Interviewer: How can a small protein satisfy the backbone hydrogen bonds of an exposed strand while covering the greasy side chains and scattered charges beside it? That is the problem at this site on a peptidase A2 domain-containing protein from Serpula lacrymans var. lacrymans.

The target is: MYLFQKEICLDIGVENLARGIVHPTSALLDSGANRIFIDQAWAEQIGLPLVKLDVSIPVYNVDGMLNTGGCITHKCSFVVKYQGHRERVTAEATQIGKINLILGWT

The starting 70-residue minibinder is: SNYIRINFDEVAKGNVSNIYSRDDILFVIEAYKQMEHSSIIRRLLRLFLKHVKKYMKDKDLVRRIEEALQ

Designer: All structures and binding effects here are computed, and none is measured. Binder residues 2 to 6 pair with the target's E7 to D11 strand, while three helices and their loops cover the neighboring surface. Each candidate is compared with the parent sequence, the best design so far.

Interviewer: What happens with I6V+Q34F+I40E in the binder?

Designer: Predicted affinity is lower, so the parent stays. In the parent, I6 pairs with the target's C9 and D11, Q34 hydrogen-bonds to its S31, and I40 rests on its Y82. The candidate has no reliable bound structure. Placing a carboxylate near target E87 could be costly, but the three changes cannot be separated.

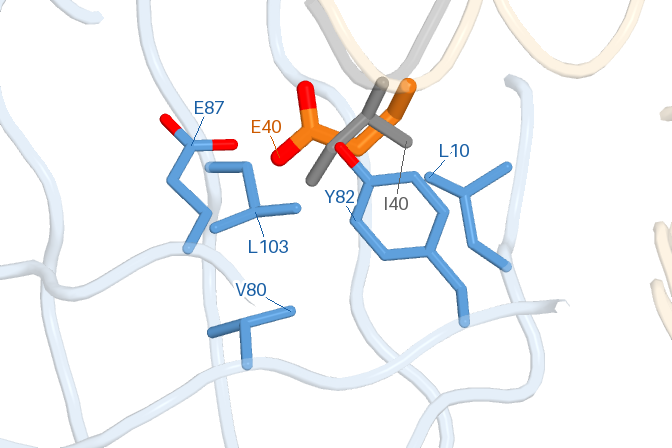
Binder change I40E, with the old side chain gray, the new one orange, and target residues including V80, Y82 and E87 blue. Only one of the repeated predictions is pictured each time, with dashes for its possible hydrogen bonds; the discussion ignores those that don't recur across predictions.

Interviewer: And A12N+V28F+I40L, one change in each helix?

Designer: This combination is predicted to impair binding. Originally A12 meets target Q83, V28 grazes target I8, and I40 meets target Y82. Leucine keeps position 40 hydrophobic, but the candidate cannot be placed with confidence, leaving the cause open.

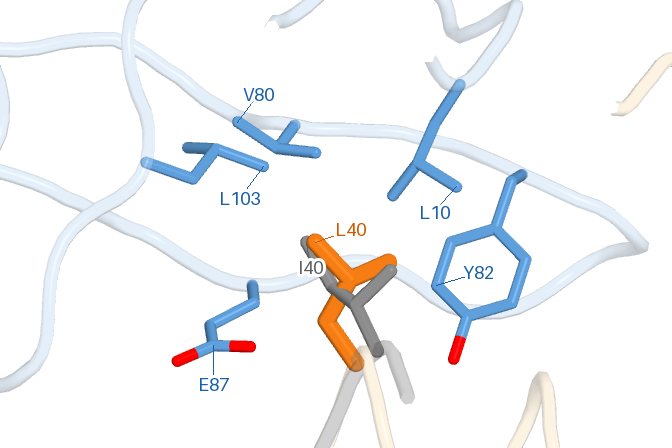
I40L beside target V80, Y82 and E87.

Interviewer: What about M35F, in the loop after the second helix?

Designer: It is predicted to be neutral and is not kept. Phenylalanine retains methionine's contacts with target L29, S31, G104 and W105 and adds D30, while binder N7 leaves target D11. The ring's extra reach brings no evident gain.

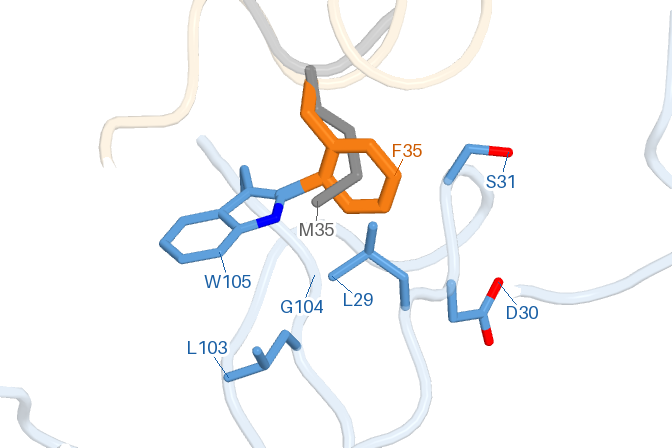
M35F among target L29, D30, S31, G104 and W105.

Interviewer: How does I4L fare in the binder's strand?

Designer: Predicted affinity is essentially unchanged, and I4 stays. Leucine still touches target K6 and adds I8, while binder N7 again loses target D11. The hydrogen bonds to target E7 and C9 use the backbone, which may explain the tolerance.

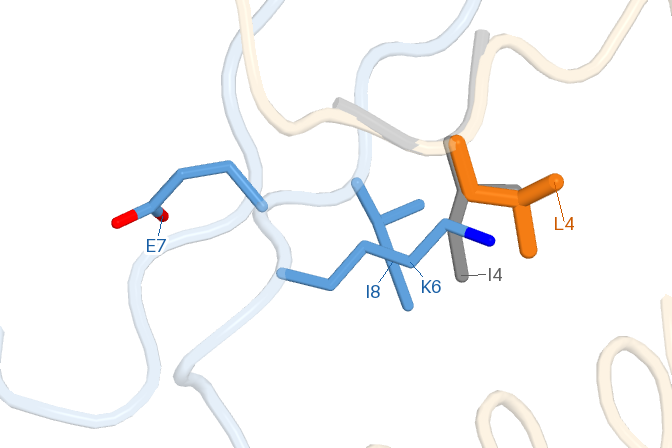
I4L beside target K6, E7 and I8.

Interviewer: And I4L+S17P, which adds a loop proline?

Designer: The pair is also predicted to be neutral, so neither is adopted. L4 keeps the strand pairing and trades target K6 for I8. Position 17 has no lasting contact with the target as either serine or proline.

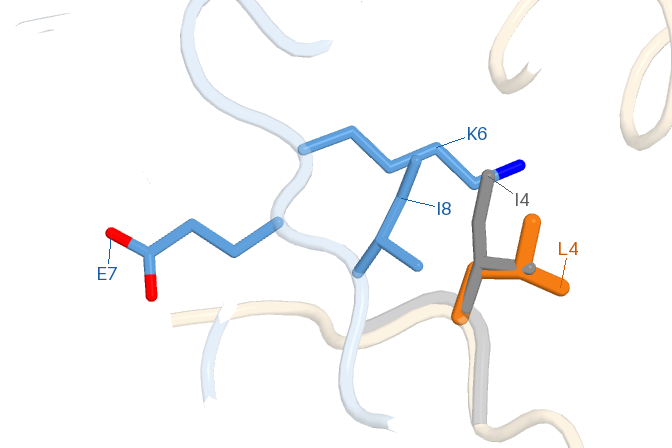
I4L in this pair, with target K6, E7 and I8.

Interviewer: What does I6L+S39G+I40V do?

Designer: It is predicted to be deleterious. No dependable complex emerges. Glycine removes the hydroxyl of S39, a hydrogen-bond partner of target Y82 and E87, and may loosen the third helix, while valine offers Y82 less surface. The effect of I6L cannot be read separately.

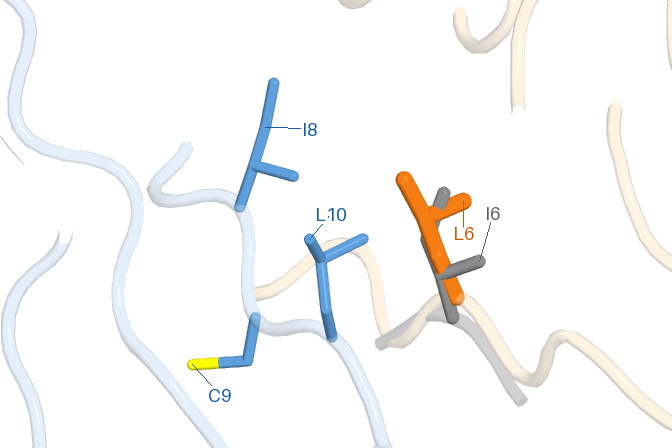
I6L near target I8, C9 and L10.

Interviewer: What about F27M, in the second helix?

Designer: Predicted affinity is higher, and this becomes the parent sequence. Both side chains lie against target K6 and I8, so the contacts alone do not explain the gain. Flexible methionine may fit there more easily than a rigid ring.

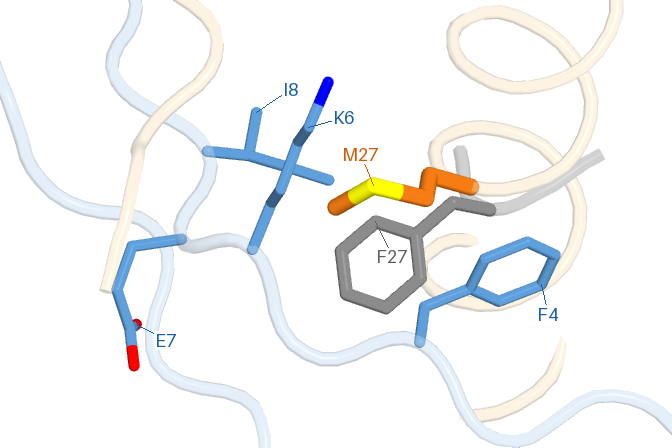
F27M beside target F4, K6, E7 and I8.

Interviewer: From there, M27L+M35V?

Designer: Together they are predicted to impair binding, so both methionines stay. L27 still meets target K6 and I8. The shorter V35 keeps target S31 and gains L29 but gives up G104 and W105. That lost coverage may matter, as may leucine's branched shape.

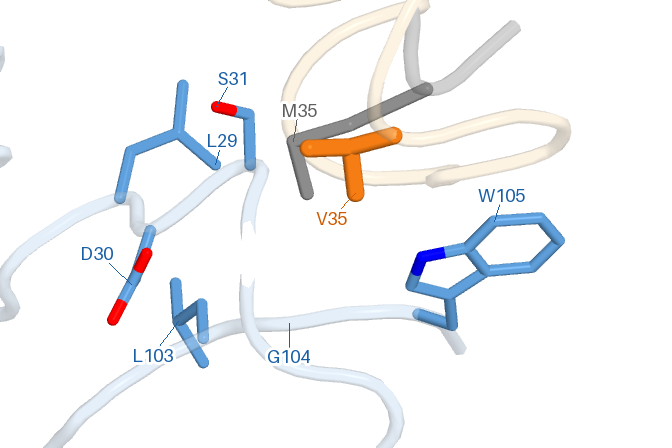
M35V among target L29, S31, G104 and W105.

Interviewer: And L44F, in the third helix?

Designer: Predicted affinity is much lower. Leucine only brushes target L10, and phenylalanine holds no stable target contact. Meanwhile, target I8 loses binder M27 and gains binder I4, suggesting that the bulky ring disturbs how the helices sit.

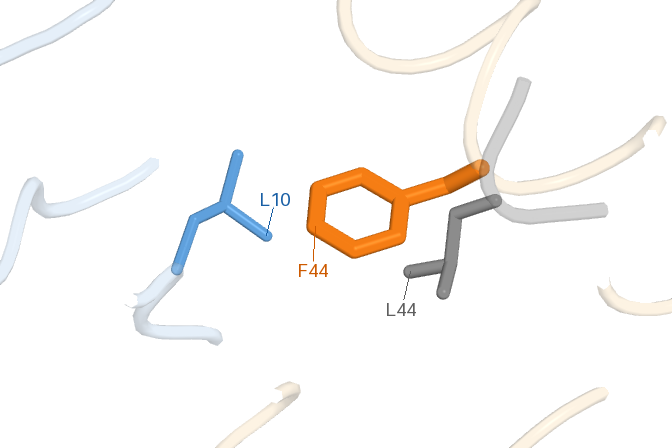
L44F near target L10.

Interviewer: How about M35F+E36R+I41A?

Designer: This is predicted to be strongly deleterious, with no trustworthy bound arrangement. In the parent, M35 covers target S31, G104 and W105, E36 has no regular partner, and I41 touches target L29. Since M35F was neutral in an earlier prediction, lost hydrophobic bulk at 41 is a plausible but unisolated cause.

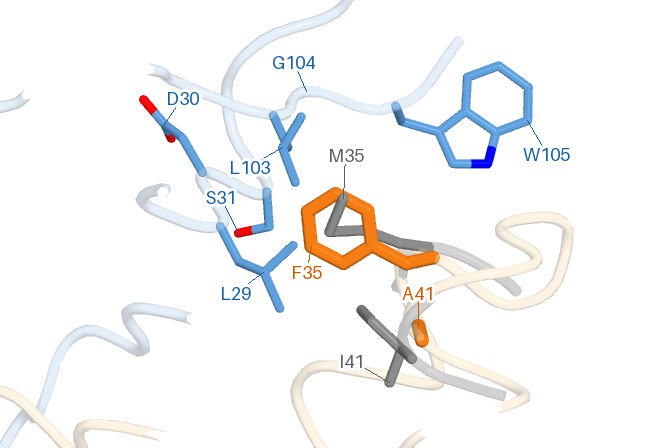
M35F and I41A near target L29, S31, L103 and W105.

Interviewer: What comes of Q34Y+I40F?

Designer: Predicted affinity is lower. F40 spreads beyond target Y82 to V80, E87 and L103, but Y34 loses the hydrogen bond to target S31, and binder R43 swaps its bond with target H85 for the Q83 backbone. Broader packing may not repay the altered polar contacts.

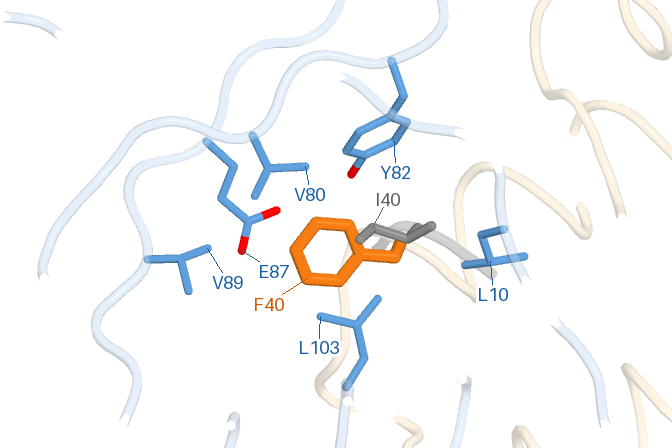
I40F among target V80, Y82, E87 and L103.

Interviewer: And I6L+E36R+L47I?

Designer: This candidate is predicted to improve binding, and all three changes enter the parent. L6 keeps its backbone pairing and target L10 contact while reaching I8. In the third helix, I47 shifts from target Q83 to Y82 and H85, whereas R36 has no consistent partner. Binder D9 gains a hydrogen bond to target Q83, although binder Q34 leaves target S31. Better hydrophobic fit is plausible, but no single change earns the credit.

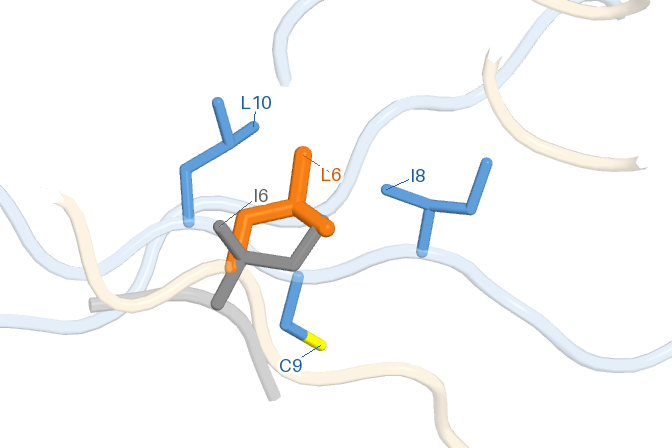
I6L alongside target I8, C9 and L10.

Interviewer: What about D9E, in the first helix?

Designer: It is predicted to be deleterious. Aspartate hydrogen-bonds to target Q83, which glutamate hardly touches, and binder I4 loses target I8. The charge is the same, so the extra methylene probably spoils the geometry.

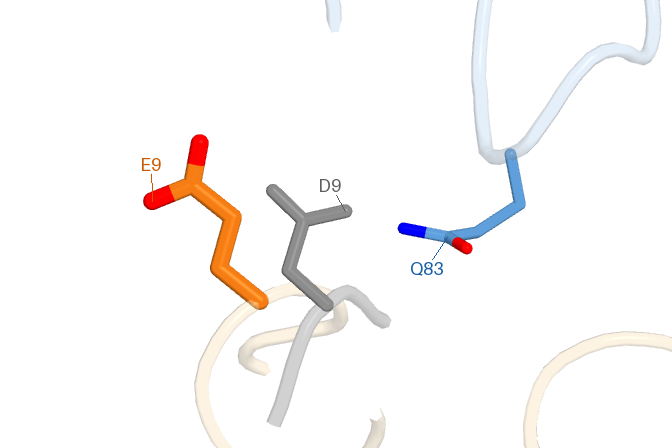
D9E beside target Q83.

Interviewer: How does L6I+I41L compare?

Designer: Its predicted affinity is far lower. Position 6 loses target I8, and position 41 keeps target L29 but loses L103 and G104. Binder F8 and D9 also lose their respective contacts with target L10 and Q83. Both changes merely swap isomers, suggesting that branching matters at one or both positions.

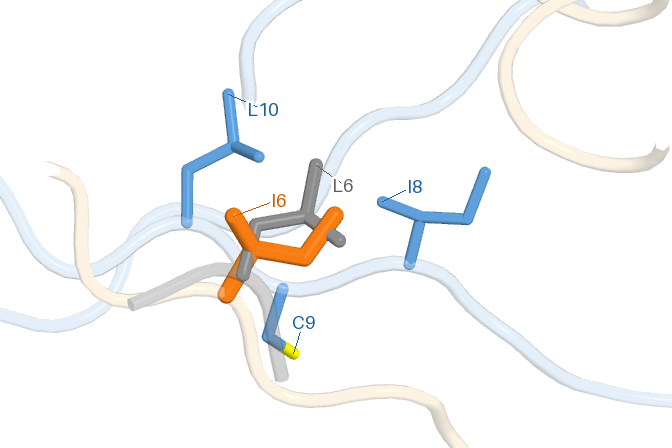
L6I with target I8, C9 and L10.

Interviewer: And N2S+V28I+S38G?

Designer: The set is predicted to impair binding and is dropped. S2 keeps its backbone bond to target E7 but loses K6, I28 makes no lasting contact, and G38 gives up target W105. Binder L6 also loses its bond to target D11. Trimming two loop side chains may remove useful support.

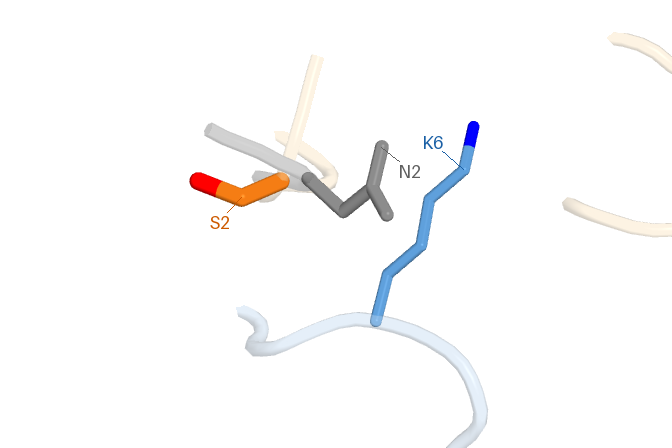
N2S near target K6.

Interviewer: What happens with V28I+M35V?

Designer: The pair is predicted to be beneficial and becomes the parent. Position 28 still only skims target I8, while position 35 moves from target S31 to W105. That tryptophan also gains packing from binder A31 and a backbone hydrogen bond from binder R36. These may outweigh the lost bonds to target D11 and Q83. Each change appeared earlier in a candidate with lower predicted affinity, so context seems to matter.

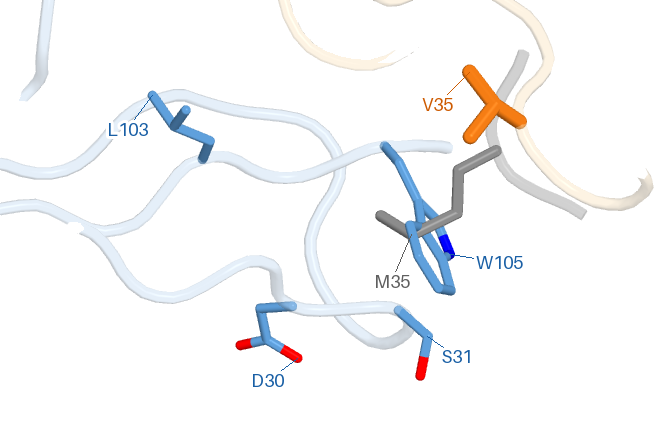
M35V near target D30, S31, L103 and W105.

Interviewer: And V35F?

Designer: Predicted affinity is lower, so valine stays. Phenylalanine settles against target D30, S31 and G104 instead of W105, and binder A31, R36 and I41 all lose their W105 contacts. The ring was a neutral replacement for methionine in the earlier prediction, but here it appears to undo an arrangement that valine allows.

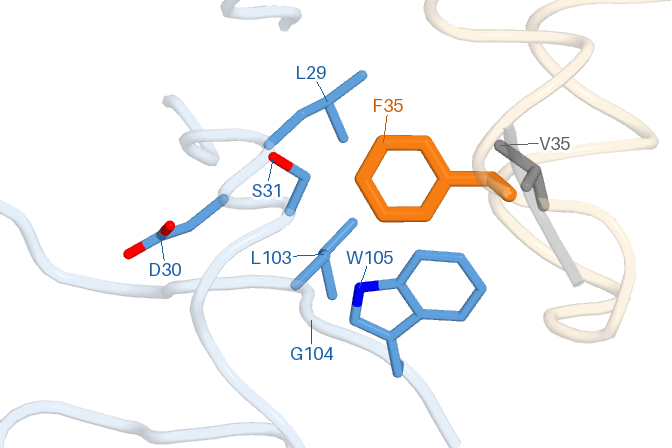
V35F among target D30, S31, G104 and W105.

Interviewer: Which design is best overall?

Designer: The one carrying I6L+F27M+V28I+M35V+E36R+L47I. Its predicted affinity is far higher than the starting design's, and its interface is modelled with confidence.

Its sequence is: SNYIRLNFDEVAKGNVSNIYSRDDILMIIEAYKQVRHSSIIRRLLRIFLKHVKKYMKDKDLVRRIEEALQ

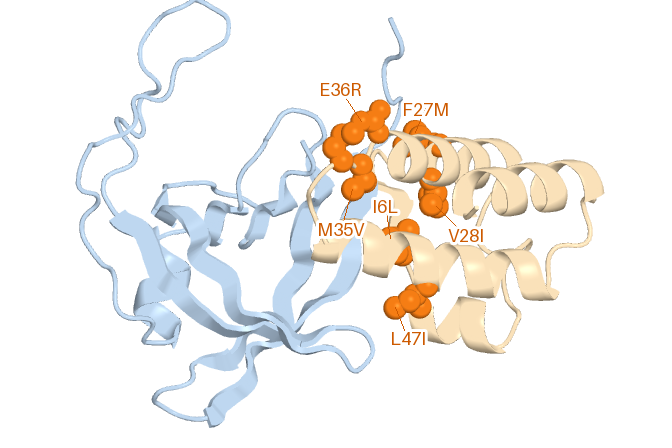
The final complex, with the target pale blue, the binder pale orange, and side chains that differ from the start as orange spheres.

Interviewer: What does this target want from a binder?

Designer: The predictions favor backbone pairing from binder positions 2, 4 and 6 to target E7 and C9, flanked by salt bridges from binder R5 to target D11 and binder D24 to target K6. Position 4 accepts isoleucine or leucine. Around target I8, they favor flexible methionine at 27 and, with its accompanying changes, leucine at 6.

Target W105 is best enclosed by compact V35, A31, I41 and the backbone of R36, in a binder that also carries I28. The target's Y82 and E87 patch takes aliphatic I40 and L44 alongside polar S39 and positively charged R43.

The predictions argue against phenylalanine at 44, phenylalanine in place of V35, and lengthening D9. More tentatively, because those changes came in combinations, they favor leaving both I40 and I41 as isoleucine.